Scientist: The binder covers a patch of archease where an acidic helix bearing exposed phenylalanines lies beside the edge of a sheet. The target sequence is MHNFGADFGEVSHCAVCEMAKSVEGDVPPIPEQKFEYLDHTADVQLHAWGADTKEAFEQVAMAMFGYMTTNYDSIDMTRSLKVEASGNDMKSLLFQFLDEWLFAFSADEFFFPRVIKITEFDRENFHIKSVGWGEPFNLKKHPQGTEVKAITYSNMQIHDAEGHHEVFVIIDI

Our starting design is a two-helix minibinder: QRITEAQLRERLGRVEKLFQALVAKAYRKFRAAGGRDPAQLQRDLDHAAGLRQRHTAKLYRRLNQ

Predicted starting complex, target first:
């Protein structure tokens, strides 16, 4: 079974069950999709927007995961995972936010968030706290899309003018 | 959250596999450009090395927590 260059081999017991926590309360609603995929040579450019920069960041993170499956709605929200990120400016914060989620996917038993919400967005110290609701990616249940290998700074754009909040991120596929 | 030494070894293997895939892609792009863009090749290799370094460091921190 070949998936994303990563070894998705069957995990029959144990560690997968202990990584993300079972959801204890109501899950958030699935938000309106505020992202799209743009062609960029051998890679893809994520374009996302929102009512504010926080939502644009949430949307671009979901765009990244949405690229890795052909049916994002197949992901049930039975577990949650907390991810934190820090940068030294807004672009490095966005980079680290996406990189931490991509790392968590590979390191936390392929936890695949359907919804990501930023619970703390510190623009002064460039720090994000976020929570994702989803489940481990399972090829017997979830159709595979394209592997995202890495986040890049190439042509990264953050537009946060009043009434205009959008981001562009090229991901290495 | 903590990981075991066995989990560390497995996860480091995944990081190395990802690194090698990025390096292979960098050379494919270089060849597709006719070997005419060594600056881009170097940027792509630095990008791959950066990913390996960041993710390896994160894994070792989880072992020690």
């Amino acid at each position: 079974m070949h998936n994303f260059g990563a070894d998705f081999g069957e995990v029959s017991h144990c560690a997968v069950c202990e990584m993300a926590k079972s959801v204890e309360g109501d899950v958030p609603p699935i938000p309106e999709q505020k992202f799209e995929y743009l062609d960029h040579t051998a890679d893809v450019q994520l374009h996302a927007w929102g009512a504010d920069t926080k939502e644009a960041f949430e949307q671009v993170a979901m765009a990244m995961f949405g690229y890795m499956t052909t049916n994002y709605d197949s992901i049930d929200m039975t577990r949650s995972l907390k991810v934190e990120a820090s940068g030294n400016d807004m672009k490095s914060l966005l980079f680290q936010f996406l990189d931490e989620w991509l790392f968590a996917f590979s390191a936390d038993e392929f936890f695949f968030p359907r919804v990501i919400k930023i619970t703390e967005f510190d623009r002064e110290n460039f720090h994000i706290k976020s929570v994702g609701w989803g489940e481990p990616f399972n090829l017997k249940k979830h159709p595979q899309g394209t592997e995202v290998k890495a986040i890049t700074y190439s042509n990264m754009q953050i537009h946060d003018a009043e009434g205009h909040h959008e981001v562009f991120v090229i991901i290495d596929i | 959250q903590r990981i075991t030494e066995a989990q560390l070894r497995e996860r480091l293997g995944r990081v190395e596999k990802l690194f090698q895939a990025l390096v292979a892609k960098a050379y494919r792009k270089f060849r597709a450009a006719g070997g005419r863009d060594p600056a881009q090749l170097q940027r792509d290799l630095d990008h791959a090395a950066g990913l390996r370094q960041r993710h390896t460091a994160k894994l070792y921190r989880r072992l020690n927590q």

Colleague: Every structure and effect here is a computer prediction, and none has been confirmed by experiment.

Scientist: Changes are all in the binder, and each trial is compared with the best design so far. What does Q7K+R62K do?

Colleague: It is expected to hurt. In the first helix, K7 gains contact with the target's C14 and a salt bridge to E109. In the second, K62 keeps arginine's bridge to the target's D108 and adds packing on F103. These contacts don't explain the decline.

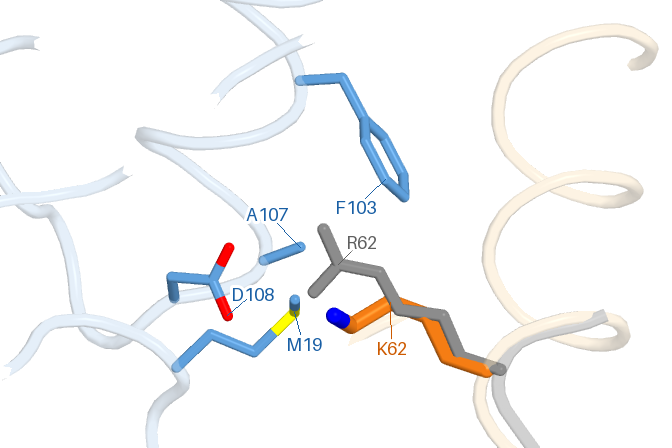
R62K near target M19, F103, A107 and D108, with the old side chain gray, the new one orange and target residues blue. Throughout, dashed lines are the polar contacts of just the one model drawn; the text follows the consensus of the predictions, so the two can differ.

Scientist: And K58Q+L59Y?

Colleague: That is expected to hurt badly, and the binder can't be placed reliably. Both second-helix residues lay against the target's F103, and K58 also paired with D99 and E100. Glutamine gives up that charge, while tyrosine may crowd the leucine's spot.

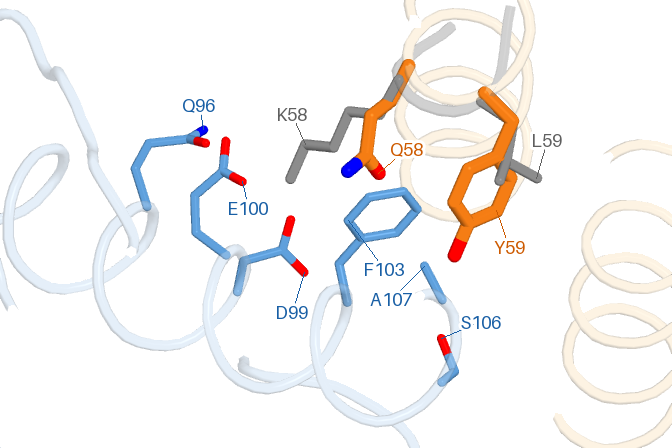
K58Q+L59Y overlaid on the earlier pose, near target D99, E100 and F103.

Scientist: What about L18V+H47R?

Colleague: A much weaker binder is expected, with no dependable docking. L18 rested on the target's K149 and H47 on T152, along the sheet. Valine is shorter and suits helices less well, and arginine may be too long here.

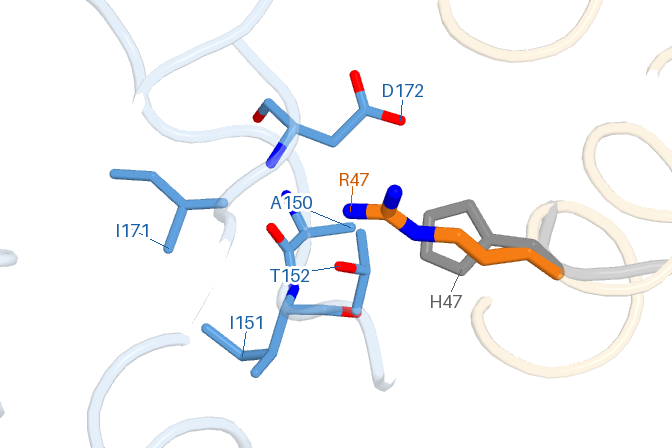
H47R on the earlier pose, beside target A150, I151 and T152.

Scientist: How does K25M+R54V fare?

Colleague: It is expected to hurt greatly, leaving the placement uncertain. In the first helix, K25 bridged to the target's D43 and D172. In the second, R54 paired with D99 and leaned on F95. Neither nonpolar replacement can complement an aspartate.

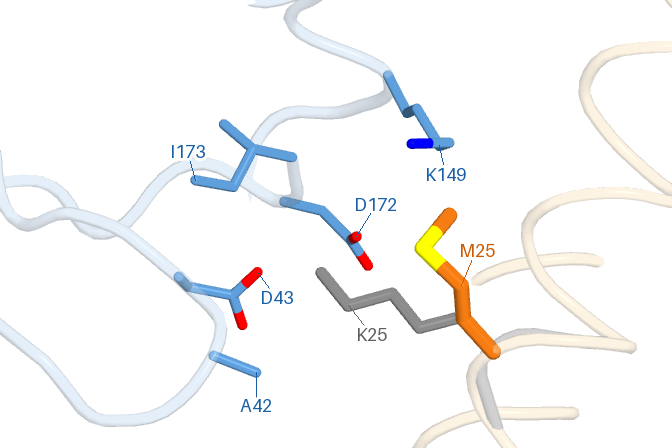
K25M on the earlier pose, near target D43, D172 and I173.

Scientist: Suppose we take R11G+R14Q.

Colleague: The variant is expected to be a far weaker binder, and its position is unresolved. These first-helix arginines hydrogen-bonded to the target's backbone at A107 and S106, with R11 also pairing with E109. Both charges go, and glycine may loosen the helix.

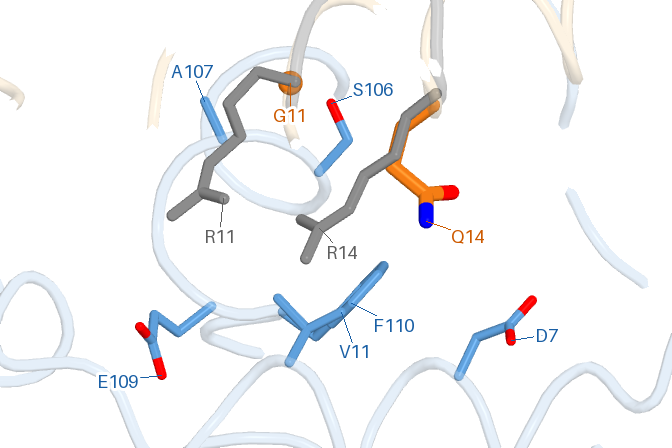
R11G+R14Q near target S106, A107, E109 and F110.

Scientist: What happens with Q7I+R54M?

Colleague: It is expected to hurt a lot. I7 picks up packing on the target's C14 and V16, but M54 only grazes F95, Q96 and D99, and several contacts along the sheet rearrange. Losing arginine's salt bridge to D99 is a plausible cause, though it isn't isolated.

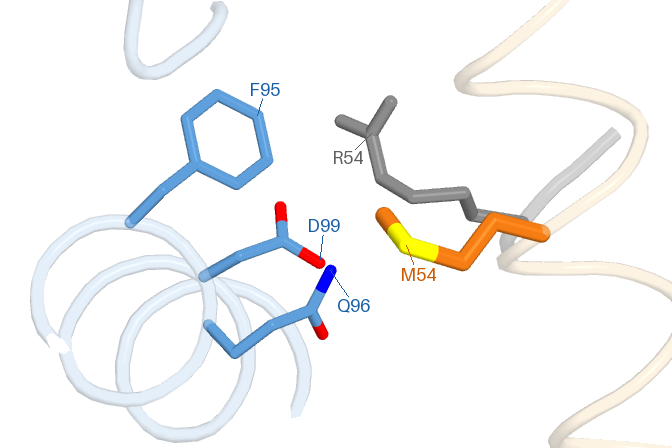
R54M beside target F95, Q96 and D99.

Scientist: And R14K+K58S?

Colleague: We expect a much weaker binder, without a trustworthy arrangement. Lysine keeps the charge at 14 but lacks the flat, multi-donor head of the arginine that met the target's S106 and F110. Serine at 58 is neutral and probably too short to reach D99 or E100.

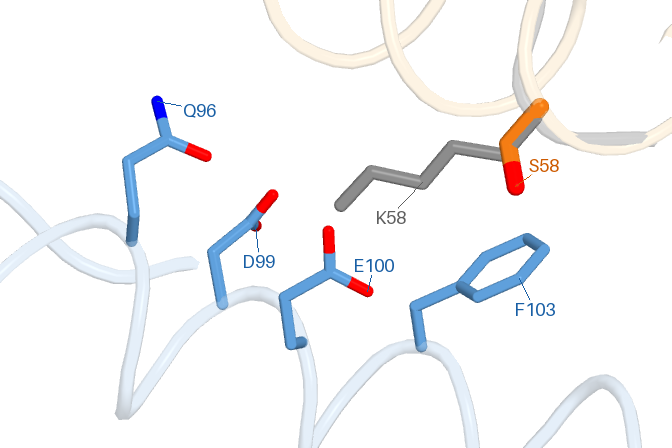
K58S on the earlier pose, near target D99, E100 and F103.

Scientist: What does R11M+L22Q give?

Colleague: It is expected to hurt severely, and no clear complex emerges. Methionine can't reproduce R11's bonds to the target's A107 and E109. Glutamine puts a polar group where L22, in the first helix, nestled against the target's K149 and D172.

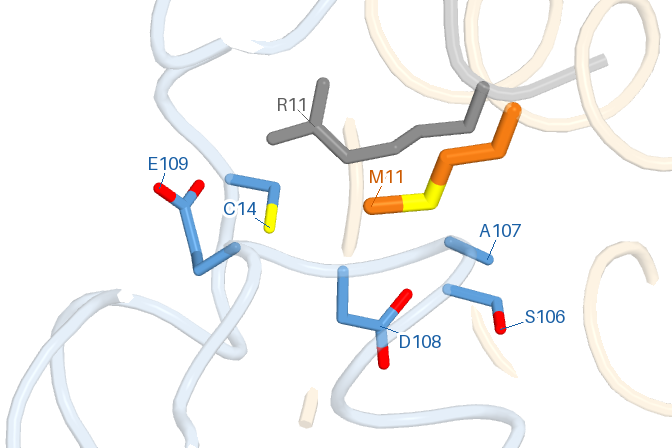
R11M near target A107, D108 and E109.

Scientist: How about Q7D+L18Q?

Colleague: That is expected to be a weaker binder. Q7 only brushed the target, and D7 makes no lasting contact. Q18 trades leucine's packing on the target's K149 for a hydrogen bond to its backbone. The binder shifts, and R14 loses its bond to the target's S106. The new polar contact may be a poor substitute for packing.

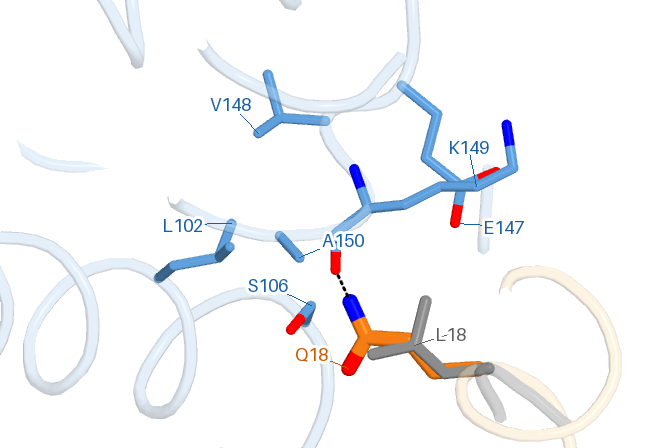
L18Q near target V148, K149 and A150.

Scientist: What do you make of Q1W+R14W?

Colleague: It is expected to do considerable harm, with the docking left in doubt. Q1, at the binder's tip, packed and hydrogen-bonded at the target's M19. Tryptophan brings bulk to both sites, and at 14 it removes a positive charge near the target's acidic helix end.

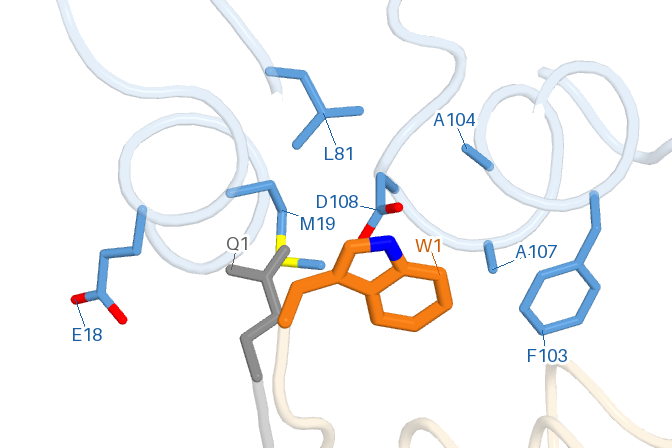
Q1W on the earlier pose, near target E18, M19 and D108.

Scientist: And K25T+L59F?

Colleague: A far weaker binder is expected, and no placement is convincing. Short, neutral threonine can't replace K25's bridges to the target's D43 and D172. Phenylalanine could in principle stack on the target's F103, where L59 sat, but its own effect can't be separated out.

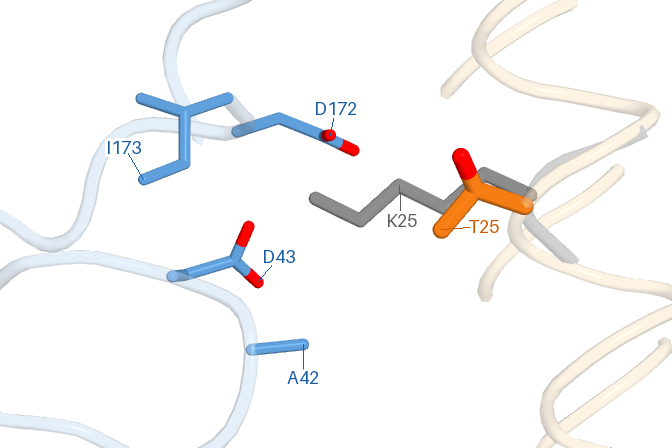
K25T on the earlier pose, near target D43, D172 and I173.

Scientist: Where does K17L+R54H leave us?

Colleague: It is expected to hurt heavily, and the binding mode becomes unclear. K17, in the first helix, had no regular partner on the target, so suspicion falls on 54. Histidine is shorter than arginine and mostly neutral, a poorer match for the target's D99.

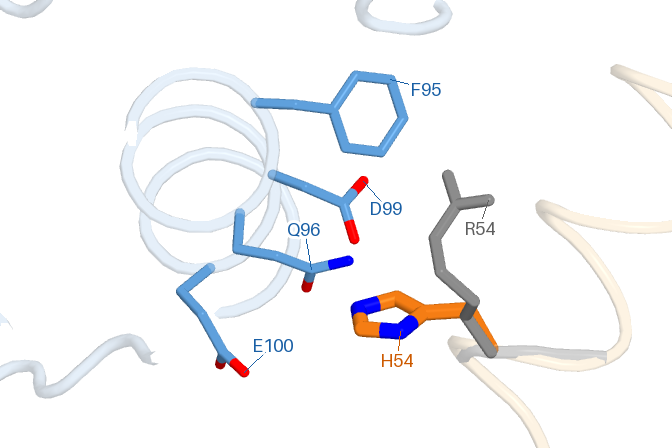
R54H on the earlier pose, beside target F95, Q96 and D99.

Scientist: What about R11M+A21R?

Colleague: This is expected to be a much weaker binder, with no reliable fit. Methionine again forfeits the bridge to the target's E109. Small A21, in the first helix, sat against the target's K149, where arginine could bring both crowding and charge repulsion.

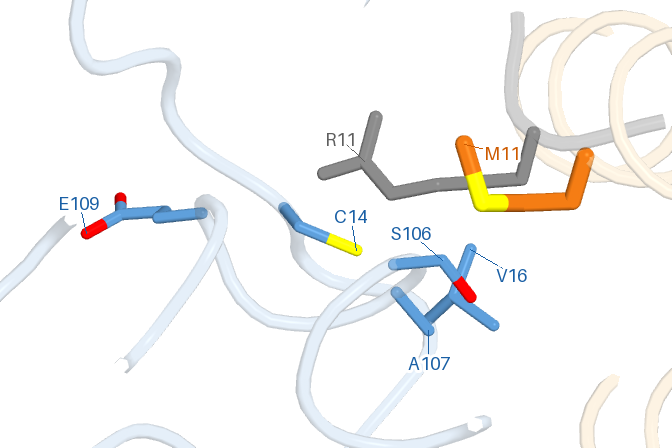
R11M near target C14, A107 and E109.

Scientist: And L22Q+K25A?

Colleague: Together they are expected to hurt a great deal, and the binder's position is uncertain. These residues, a helical turn apart, both leaned on the target's D172. Glutamine makes 22 polar, while alanine strips away K25's salt bridges and its hydrogen bond to the target's I173 backbone.

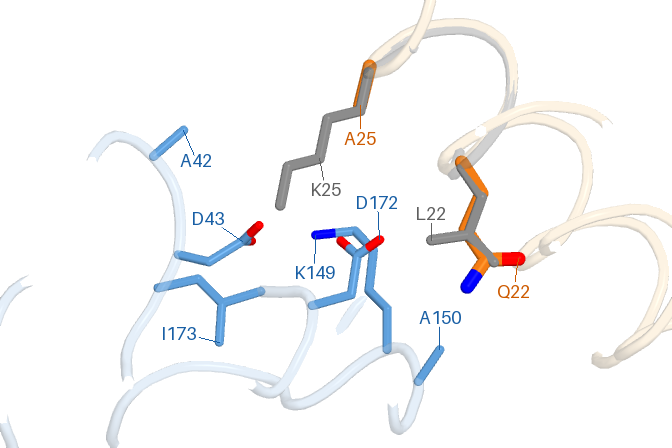
L22Q+K25A on the earlier pose, near target D43, K149 and D172.

Scientist: How does L51V+R62N come out?

Colleague: It is expected to be a markedly weaker binder. In the second helix, V51 hardly reaches the target's A150, which leucine covered. N62 loses the bridge to the target's D108 and just skims F103. The binder shifts and R61 finds the target's E100, but that seems not to make up for two shorter side chains.

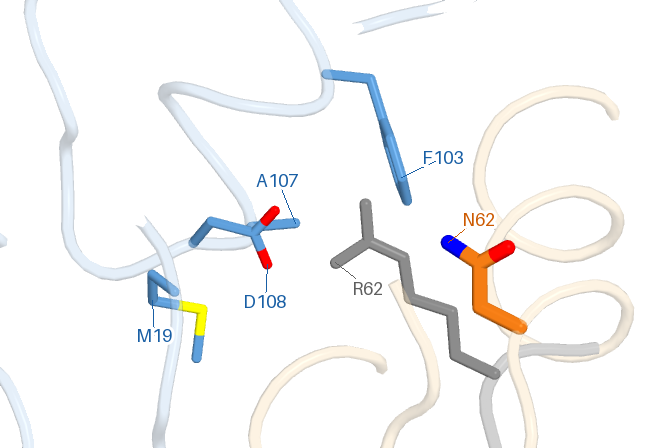
R62N near target M19, F103 and D108.

Scientist: What does E5L+H55W do?

Colleague: It is expected to help greatly, and becomes the best design so far. Position 5, in the first helix, has no sustained target contact either way. In the second helix, H55 hydrogen-bonded to the target's D99 and touched F103. W55 keeps both and spreads over D99, L102, S106 and A107. The binder shifts, with R11 now bridging to the target's D108. Tryptophan is the likelier contributor, since it offers a ring NH and a broad nonpolar face, though the changes aren't separated.

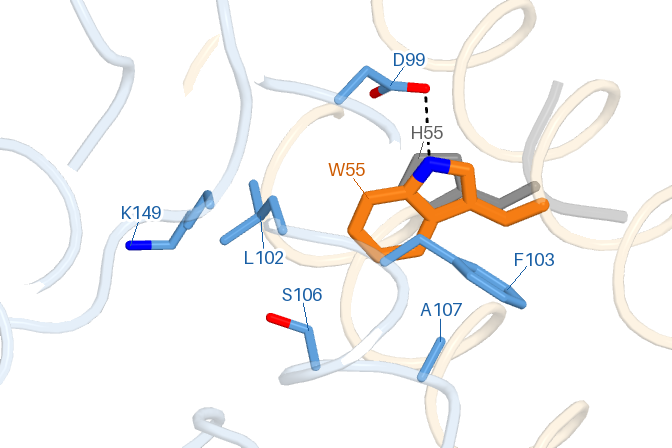
H55W against target D99, L102, F103, S106 and A107.

Scientist: With those carried forward, what about H47N+R62Y?

Colleague: A stronger binder is expected, so this is now the best design so far. N47 exchanges histidine's packing on the target's T152 for a hydrogen bond to the I151 backbone, a natural role for an amide at a sheet edge. Y62 gives up arginine's contacts with the target's M19, D108 and E109 to lie on F103. The binder's R2 takes over at M19 and D108, which may offset that loss, while K58 lets go of the target's D99. Either change could account for the gain.

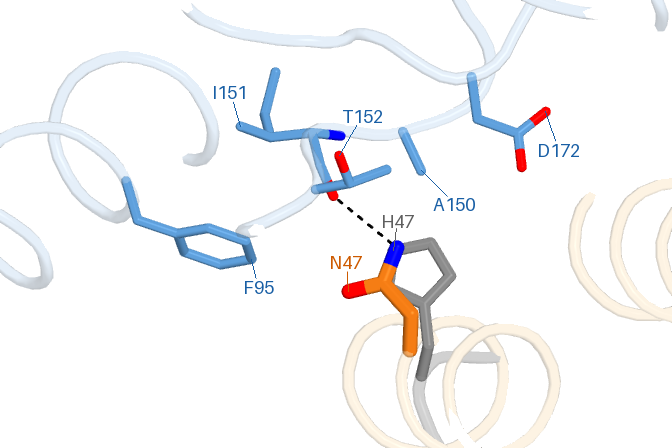
H47N beside target A150, I151 and T152.

Scientist: Building on that design, what does R54F+W55V do?

Colleague: It is expected to hurt sharply, and the complex is no longer well defined. Both residues bonded to the target's D99, which neither replacement can do. Valine also offers far less surface to the target's L102 and F103.

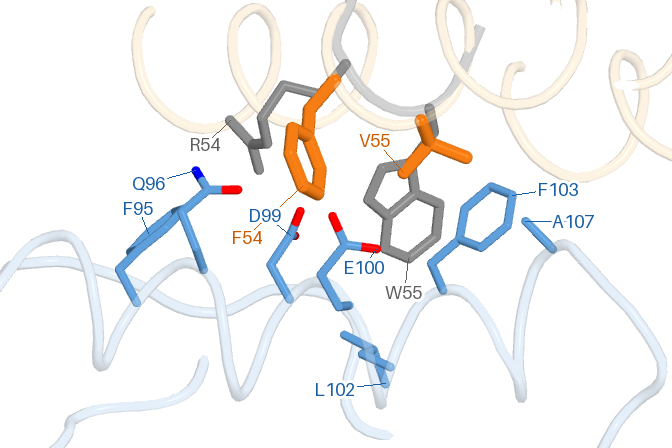
R54F+W55V on the earlier pose, near target F95, D99, L102 and F103.

Scientist: And L18F+R54Q?

Colleague: We expect a far weaker binder, again lacking a credible placement. Phenylalanine may be too bulky where L18 met the target's K149. Glutamine at 54 can hydrogen-bond but cannot form arginine's salt bridge with the target's D99.

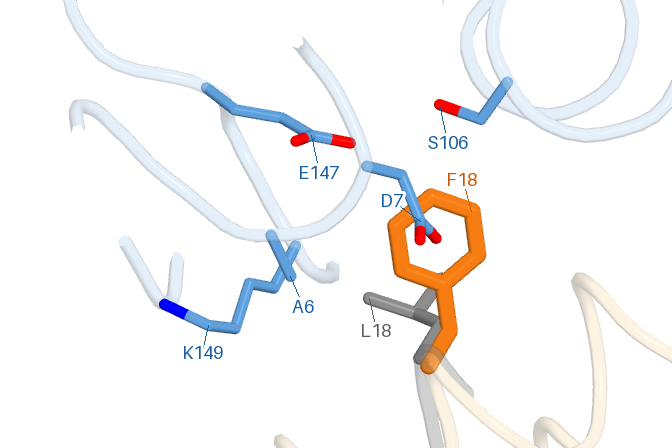
L18F on the earlier pose, near target S106, E147 and K149.

Scientist: Which design is best overall?

Colleague: The one carrying E5L+H47N+H55W+R62Y, which is expected to be a much stronger binder than the start and has a confidently predicted interface: QRITLAQLRERLGRVEKLFQALVAKAYRKFRAAGGRDPAQLQRDLDNAAGLRQRWTAKLYRYLNQ

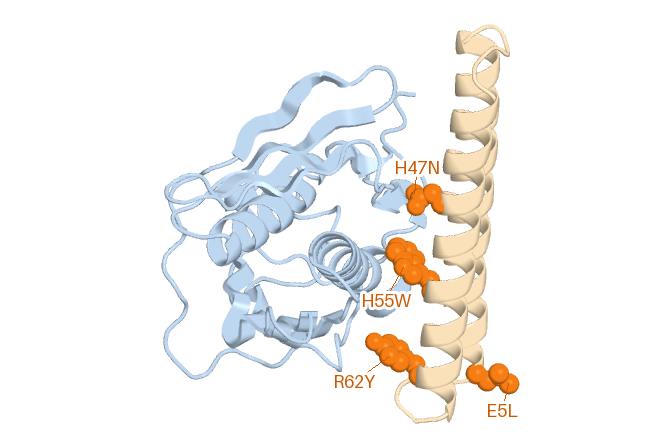
The whole final complex, with the target pale blue, the binder pale orange and side chains that differ from the start as orange spheres.

Scientist: So what does this target want from a binder?

Colleague: The predictions favor long, positive side chains facing its acids: binder R11 and R14 near target D108, K25 at D43 and D172, R54 at D99, and K58 at E100. Between them they favor close packing, with binder W55 across target L102 and F103, and L59 and Y62 on F103. Along the sheet, they favor binder L18, A21, L22 and L51 against target K149 and A150, and N47 bonding to the I151 backbone.

They disfavor neutralizing or shortening those basic residues, and making the leucines polar, smaller or bulkier. Because the changes come in pairs, each single-position preference remains an inference. The most repeated warning concerns binder R54, where every replacement belongs to a design expected to bind far more weakly.